Biochemist: The target is Enterocin A Immunity, from Lactococcus: MFKSKKNDEKKVEILNSIDKLLHQDVELTIDEKEILLKYKERIQNSKNIEFELIHLRNALLPFVISSKLSEPTLNFYKKIRCAVNTNCCR

The starting nanobody, numbered sequentially along its chain, is: QVQLVESGGGLVQAGGSLRLSCAASGRTENIDAMGWFRQAPGKERDIVAAISIYDGFAYYADSVKGRFTISRDNAKNTVYLQMNSLKPEDTAVYYCNALEEDPETGKLIQSWGQGTQVTVSS

In silico complex, binder last:
Amino acid sequence: MFKSKKNDEKKVEILNSIDKLLHQDVELTIDEKEILLKYKERIQNSKNIEFELIHLRNALLPFVISSKLSEPTLNFYKKIRCAVNTNCCR
Amino acid sequence: QVQLVESGGGLVQAGGSLRLSCAASGRTENIDAMGWFRQAPGKERDIVAAISIYDGFAYYADSVKGRFTISRDNAKNTVYLQMNSLKPEDTAVYYCNALEEDPETGKLIQSWGQGTQVTVSS
């Protein structure tokens, strides 16, 4: 079973995590802020948040592999990766 | 730990093509993504392309969009970079990179290949 929460609860948790990143004391890069704001809006307005989470994961990928994400955003990347992929939740 | 070996570099005239290969070996089952980076003399190492192992999503730097294609052979744990319409500005050492999750610590770690030289003459 790759999900442990209802979609509505997952949506709320993800949006809260994005807000926490956007309002944290650690300075985000311009690219991090742009991506997080874009996908906050898309997730708020989406009935299929799994599709949006896949796109968010992919949008972050070039910054993850370039080591250009702040540590809190990298931890968020790891969480959304597991939320959309059963093989990540070991 | 993942070990990466690049091949396919060389000298080519402007407008030509090359195909780079990167074979991954060792503990490959936790690879999240693979990518290509390049470093020209006196410059920092910059991302060229990356591919997600989950769904094959590919990212390209603006300077190579439409000319380069990253792909993966799932059966061989090998990624390729097809480089078409090469320009002298593409001259660099090209490095393969793999992003993996260490199953013992949960941390994301990166492995790099030795690099392969690509030289594009006018």

Structural biologist: All the structures and binding changes here are predictions, not measurements.

Biochemist: If the binder carries Gln110→Asn, does binding get stronger?

Structural biologist: Yes, it is predicted to, and this design becomes the reference for further edits. In CDR3, either amide hydrogen-bonds to target Ser67 and the backbone of Ile65, so the contacts don't explain the gain. Perhaps the shorter side chain gives up less freedom on binding.

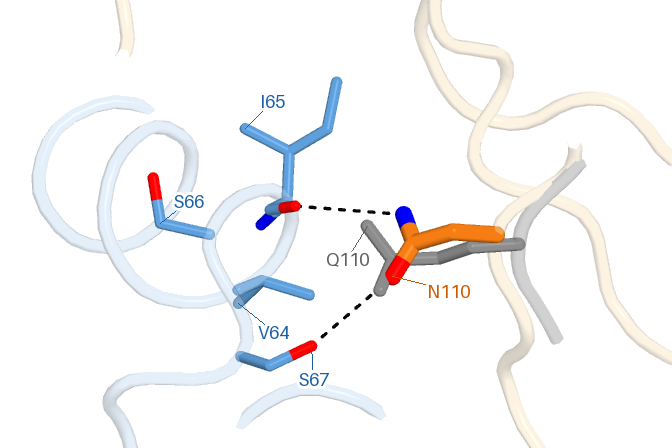
Gln110→Asn, with the old side chain gray, the new one orange, and target Val64, Ile65, Ser66 and Ser67 blue. Here and below, any dashes link polar atoms that lie close in one sampled model; the text counts only contacts that most of the models share.

Biochemist: Does combining Asp32→Lys, Ala50→Thr and Phe57→Pro leave binding unchanged?

Structural biologist: No, predicted binding falls sharply. In CDR1, Lys32 forfeits the salt bridge to target Arg81. In CDR2, Thr50 touches more of the target, but Pro57 leaves target Leu61, and binder Asp55 loses its links to target Arg57 and Asn58. No single edit can be blamed.

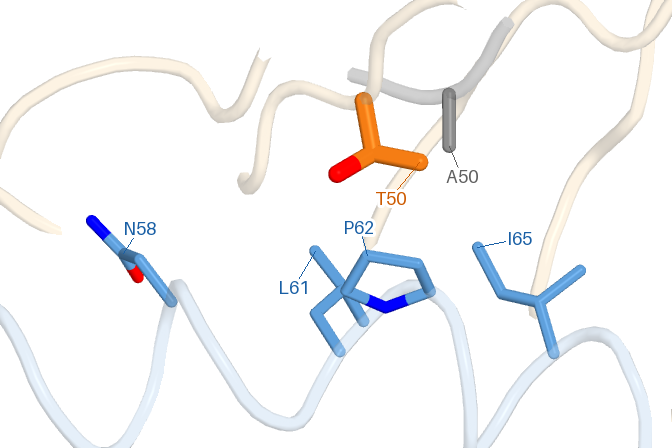
Ala50→Thr beside target Leu61, Pro62 and Ile65.

Biochemist: Compare a design carrying Asp32→Gln, Tyr54→Ser, Phe57→Ala and Asn110→Tyr with the reference: which binds more tightly?

Structural biologist: The reference, by a wide predicted margin. Shrinking the CDR2 rings removes their contacts with target Arg57, Leu61, Arg81 and Asn85. Gln32 offers target Arg81 a hydrogen bond in place of a salt bridge, and Tyr110 bonds to the target's Val64 backbone but drops Ser67.

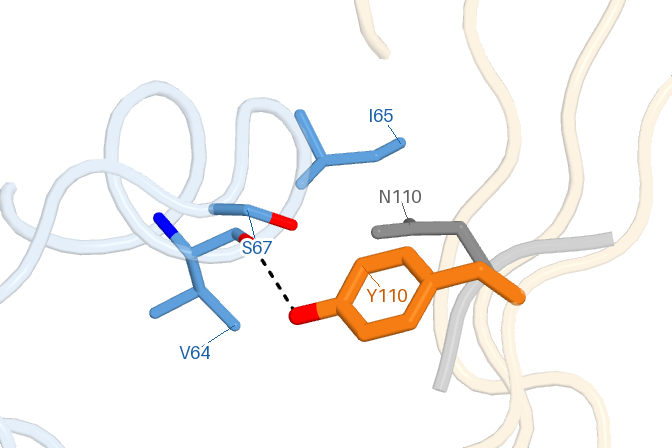
Asn110→Tyr with target Val64, Ile65 and Ser67.

Biochemist: What do you expect Gly35→Ser, Tyr54→Ala and Tyr59→Phe to do to binding, if anything?

Structural biologist: Probably weaken it. Ala54 largely loses the ring's reach to target Arg57, Arg81 and Asn85, while Phe59 still meets target Pro62. Around target Ile65, binder Ser35 and Ile47 gain contact as Ala50 and Asn97 lose it. Either disturbance could contribute.

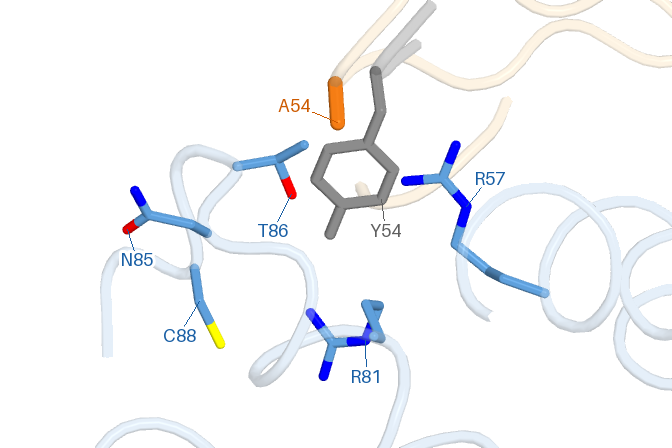
Tyr54→Ala near target Arg57, Arg81 and Asn85.

Biochemist: If the binder carries Gly35→Ile, Asp55→Glu, Leu108→Phe and Asn110→Thr, does binding strengthen?

Structural biologist: No, it is predicted to weaken greatly. In the reference, Leu108 rests against target Tyr77 and Lys78, and Gly35 sits at the edge of target Ile65. Larger residues might crowd those spots, but the modelled complex is too uncertain to show new contacts.

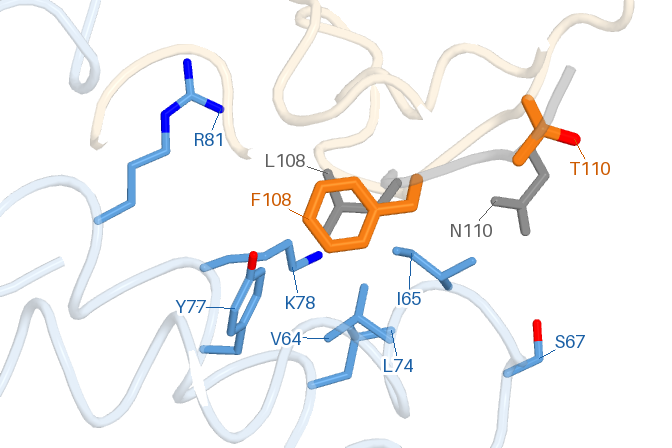
Leu108→Phe and Asn110→Thr with target Ile65, Ser67, Tyr77 and Lys78.

Biochemist: Do Ala33→Tyr, Ala50→Gly, Asp55→Pro and Phe57→Trp leave binding unchanged?

Structural biologist: No, computed binding drops steeply, and the binder cannot be placed reliably. The original alanines lie against target Leu61 and Ile65, and Asp55 pairs with target Arg57. Added bulk, lost charge and a proline constraining CDR2 are all possible causes.

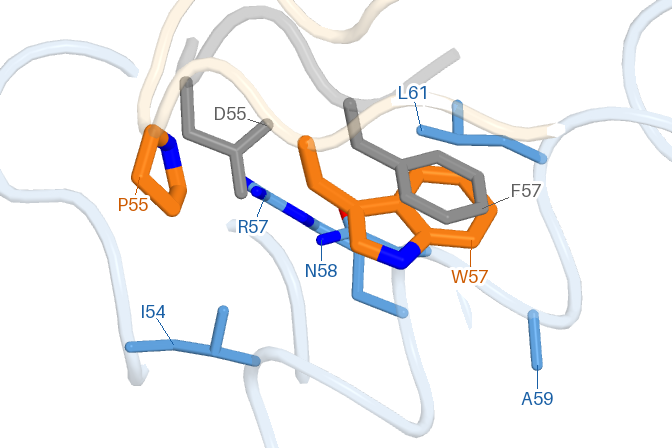
Phe57→Trp and Asp55→Pro near target Arg57, Asn58 and Leu61.

Biochemist: Which binds more tightly, the reference or a design with Ser52→Asn, Tyr54→Ala, Asp55→Thr and Phe57→Gly?

Structural biologist: The reference is predicted to bind far more tightly. CDR2 gives up its salt bridge to target Arg57, its hydrogen bond to Asn58 and much aromatic contact, while Asn52 only skims the surface, as serine does. A new bridge from binder Asp32 to target Arg57 apparently cannot compensate.

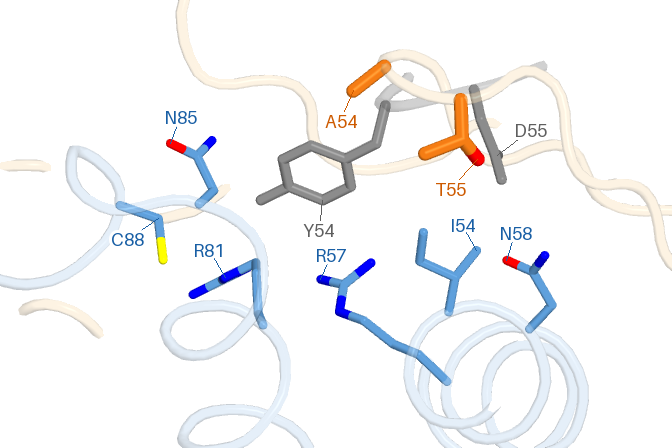
Asp55→Thr and Tyr54→Ala with target Arg57, Asn58, Arg81 and Asn85.

Biochemist: What would you expect from Phe57→Met alone?

Structural biologist: Probably weaker binding. Methionine stays against target Asn58 but trades Leu61 for Ile54. Nearby, binder Tyr54 exchanges target Arg57 for Cys88, and binder Asp55 loses its hydrogen bond to target Asn58. A flat ring may fit here better than a flexible chain.

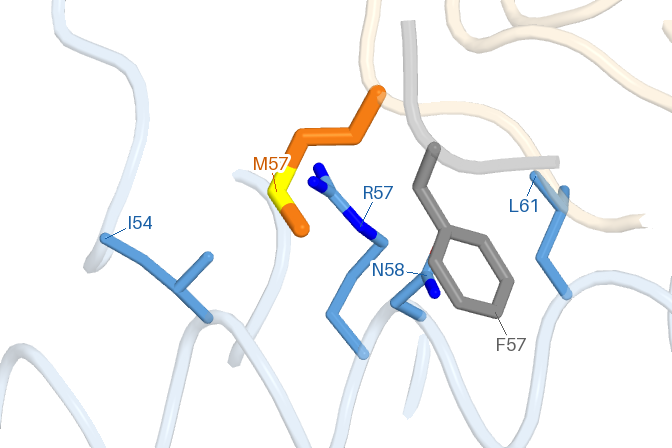
Phe57→Met among target Ile54, Asn58 and Leu61.

Biochemist: If the binder carries Phe57→Tyr, does binding get stronger?

Structural biologist: No, predicted binding stays about the same, so the reference keeps phenylalanine. Both rings lie against target Asn58 and Leu61, suggesting that the shared ring does the work and the hydroxyl is simply tolerated.

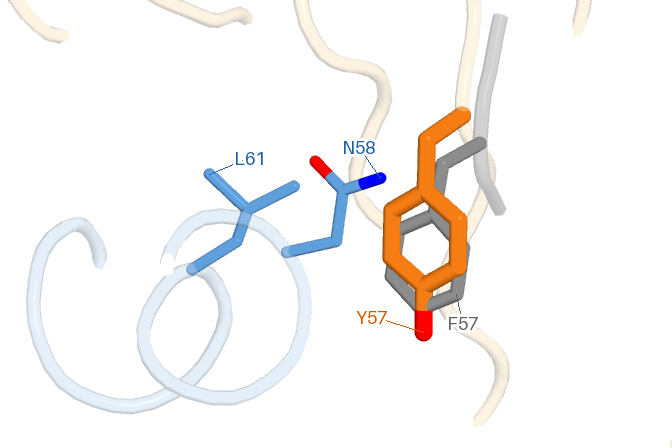
Phe57→Tyr beside target Asn58 and Leu61.

Biochemist: Is binding unchanged by Ala50→Ile, Tyr59→Arg, Asn97→Gln and Leu99→Ile?

Structural biologist: No, it is predicted to fall a long way. The original residues cover the target's hydrophobic Pro62, Val64 and Ile65. Extra bulk and charge could spoil that fit, though no trustworthy arrangement emerges to confirm it.

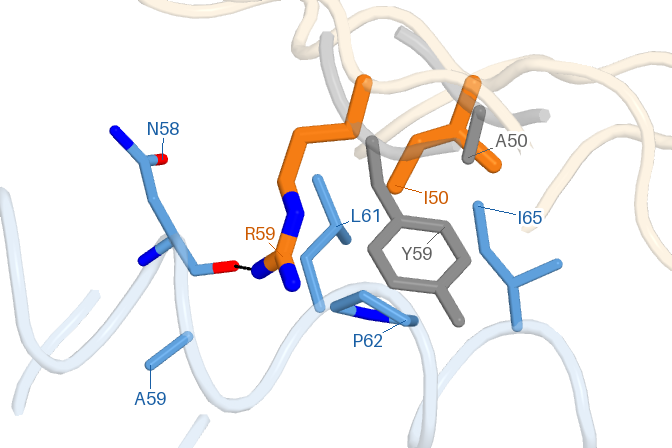
Ala50→Ile and Tyr59→Arg near target Leu61, Pro62 and Ile65.

Biochemist: Set Asp55→Phe, Asn97→Gly and Leu108→Ile against the reference: which design binds more tightly?

Structural biologist: The reference, by far, in the predictions. The edits remove an acid facing target Arg57 and a side chain touching Ile65, and reshape the residue beside target Tyr77 and Lys78. The new complex is too doubtful to say which matters.

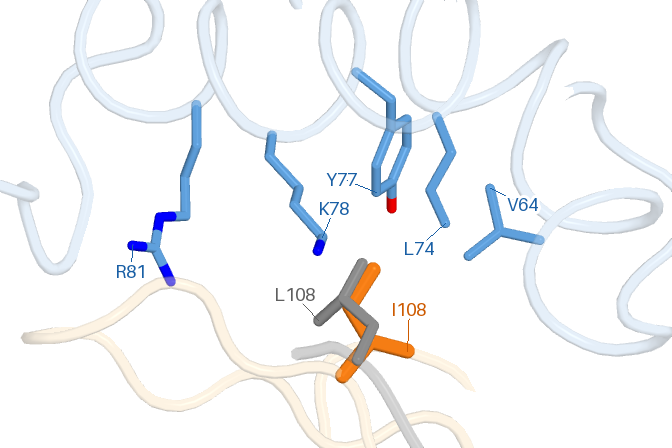
Leu108→Ile with target Leu74, Tyr77 and Lys78.

Biochemist: What should Asp55→Trp, Leu99→Ile and Glu101→Asp do to binding?

Structural biologist: Probably weaken it severely. Trp55 leans on target Ile54 instead of bonding to Arg57 and Asn58, although binder Asp32 picks up that arginine. Ile99 loses target Val64, and binder Asn110 releases the target's Ile65 backbone. Asp101 preserves the bridge to target Arg81, so the other edits seem likelier causes.

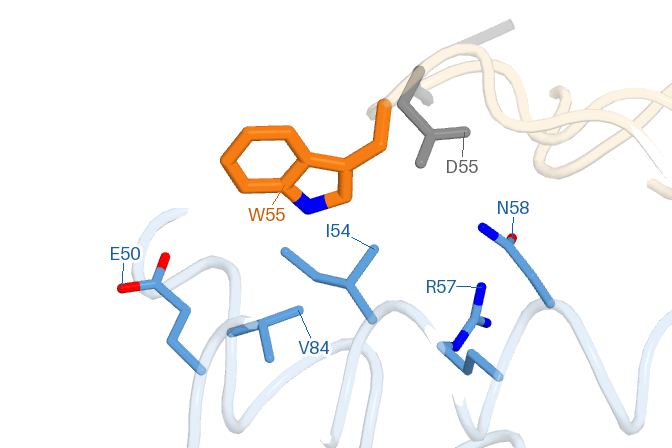
Asp55→Trp near target Ile54, Arg57 and Asn58.

Biochemist: With Lys107→Arg, does the binder hold the target more strongly?

Structural biologist: No, modelled binding is about the same, and the edit is set aside. This CDR3 lysine just grazes target Lys78. Arginine also approaches target Glu71, but forms no salt bridge in this design.

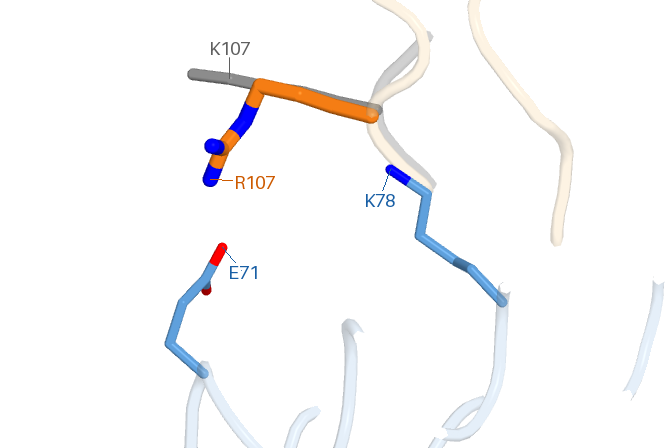
Lys107→Arg with target Glu71 and Lys78.

Biochemist: Does Asn97→Arg leave binding unchanged?

Structural biologist: Yes, roughly, in the prediction, so the reference stands. Where asparagine simply touches target Ile65, arginine hydrogen-bonds to its backbone and to Ser67. However, binder Asn110 loses its bond to that backbone, Ala50 its contact with target Ile65, and Asp55 its bond to target Asn58. Gains and losses may cancel.

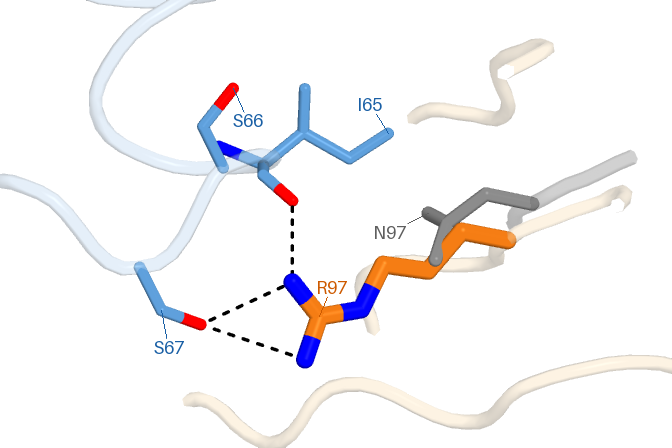
Asn97→Arg beside target Ile65, Ser66 and Ser67.

Biochemist: Compare a design carrying Phe57→Tyr, Asn97→Arg, Leu99→Thr and Glu100→Val with the reference: which binds more tightly?

Structural biologist: The edited design is predicted to, and it becomes the reference with all four edits. Arg97 bonds to target Ser67 and the Ile65 backbone, while binder Asn110 switches to the target's Val64 backbone. Tyr57 keeps the ring contacts, Thr99 only brushes target Val64 and Ile65, and position 100 makes no lasting contact either way. The smaller threonine might make room for Arg97 and Asn110, but its effect isn't isolated.

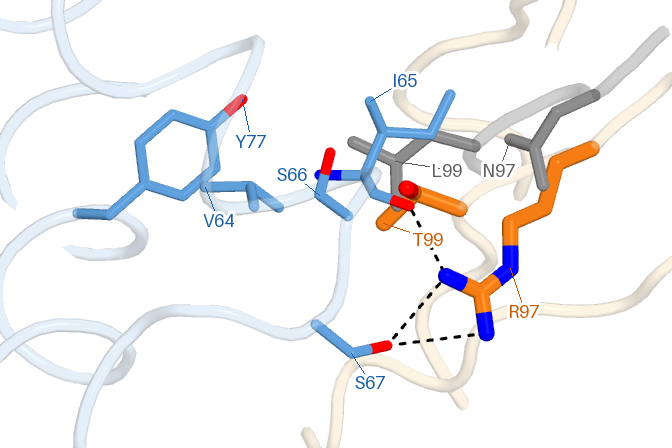
Asn97→Arg and Leu99→Thr with target Val64, Ile65 and Ser67.

Biochemist: What effect, if any, do you expect from Ser52→Asp, Tyr54→Ala and Lys107→Arg?

Structural biologist: Probably stronger binding, and all three join the reference. Unlike the loosely engaged serine, Asp52 forms salt bridges with target Arg57 and Arg81. Ala54 retains contact with target Asn85, Arg107 now pairs with target Glu71, and binder Glu101 moves from target Arg81 to Lys78. Better charge matching is a plausible reason, though the credit belongs to the set.

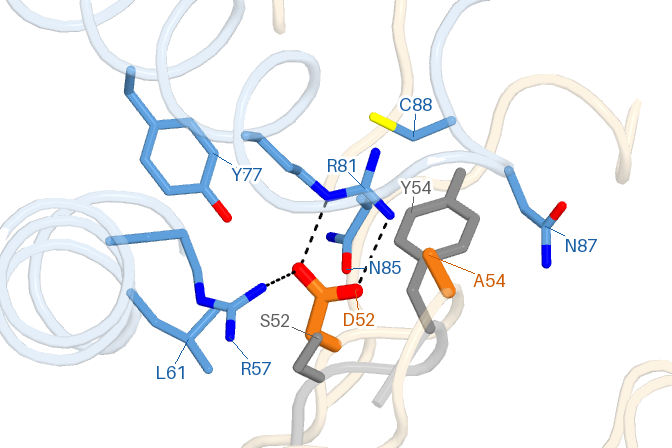
Tyr54→Ala and Ser52→Asp near target Arg57, Arg81 and Asn85.

Biochemist: If the binder now carries Asp32→Gly, does binding get stronger?

Structural biologist: No, it is expected to stay about level, and Asp32 remains. Glycine loses the salt bridge and side-chain contact with target Arg81 but keeps the backbone hydrogen bond. With binder Asp52 already paired to that arginine, this acid may be dispensable.

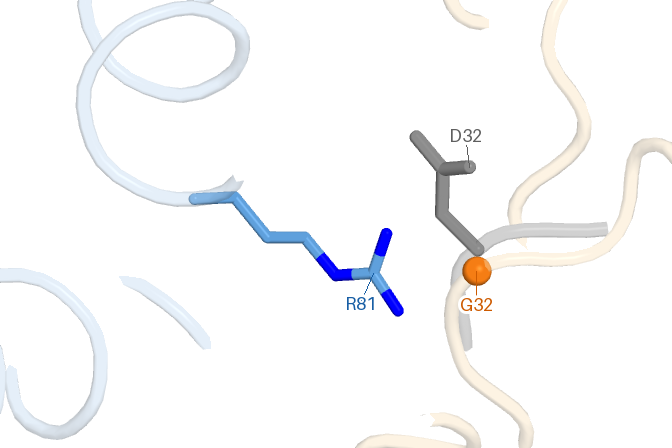
Asp32→Gly beside target Arg81.

Biochemist: Do Asp32→Glu, Asp52→Gly and Tyr59→Lys leave binding as it is?

Structural biologist: No, predicted binding goes down heavily. Glu32 keeps target Arg81 and adds Tyr77, and Lys59 still meets target Pro62. But Gly52 cannot bridge the target's arginines, binder Ala50 and Tyr57 leave target Leu61, and Ala54 leaves target Asn85. That fits an important role for Asp52 without proving it.

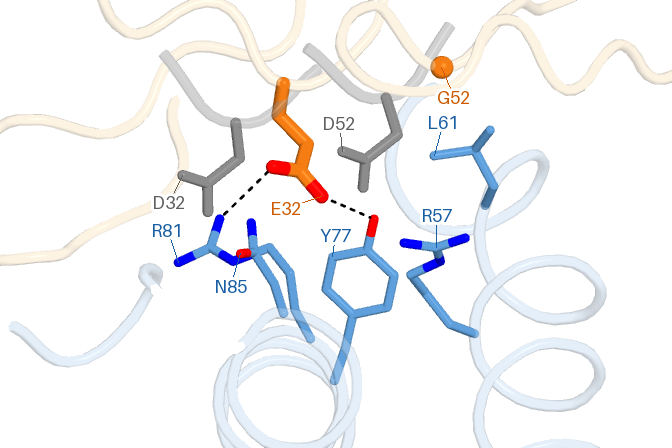
Asp32→Glu and Asp52→Gly with target Arg57, Leu61, Tyr77 and Arg81.

Biochemist: Between the Ala50→Phe design and the reference, which binds more tightly?

Structural biologist: The reference, by a large computed margin. Alanine nestles against target Leu61 and Ile65, whereas phenylalanine keeps only Ile65. Binder Thr99 also loses target Val64, although Leu108 gains target Leu74. The ring is probably too big for this space and shifts the interface.

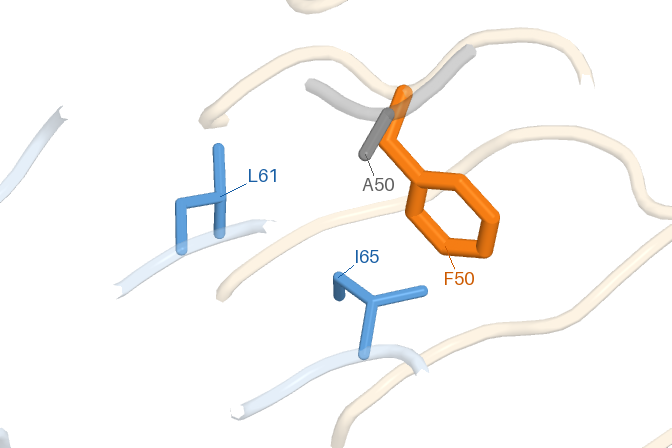
Ala50→Phe beside target Leu61 and Ile65.

Biochemist: Which design comes out best overall?

Structural biologist: The one carrying Ser52→Asp, Tyr54→Ala, Phe57→Tyr, Asn97→Arg, Leu99→Thr, Glu100→Val, Lys107→Arg and Gln110→Asn. Its interface is modelled with confidence, and its predicted binding is far better than the starting nanobody's. Its sequence is: QVQLVESGGGLVQAGGSLRLSCAASGRTENIDAMGWFRQAPGKERDIVAAIDIADGYAYYADSVKGRFTISRDNAKNTVYLQMNSLKPEDTAVYYCRATVEDPETGRLINSWGQGTQVTVSS

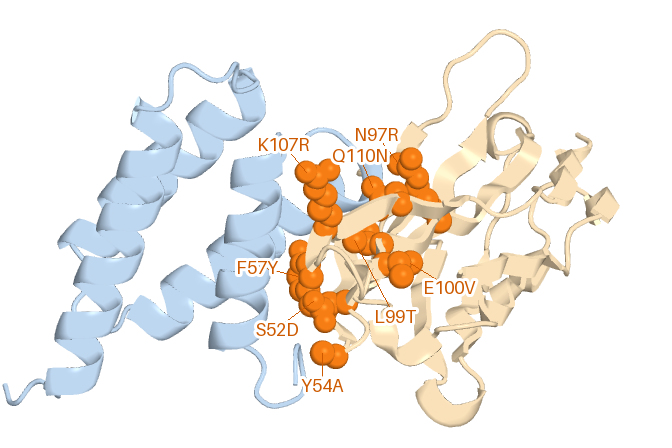
The whole final complex, with the target pale blue, the binder pale orange and side chains that differ from the start as orange spheres.

Biochemist: So what does this target want from a binder?

Structural biologist: The predictions favor a snug cover over target Leu61, Pro62, Val64 and Ile65. On the binder, that means a small alanine at 50 and phenylalanine or tyrosine at 57, supported by Tyr59, Thr99 and framework Phe37 and Ile47. Alongside, they favor hydrogen-bond donors, Asn110 and, in combination, Arg97, for target Ser67 and the neighboring backbone.

They also favor complementary charges: binder Asp52 and Asp55 facing the target's Arg57 and Arg81 region, Glu101 facing target Lys78, and Arg107 facing target Glu71, with hydrophobic Leu108 against target Tyr77 and Lys78. Much of that evidence comes from combined edits.

They argue against a bulky ring at binder position 50, methionine at 57 and, less directly, removing the acids at 52 or 55. Position 32 tolerates glycine, and 54 can be alanine, at least when Asp52 is present.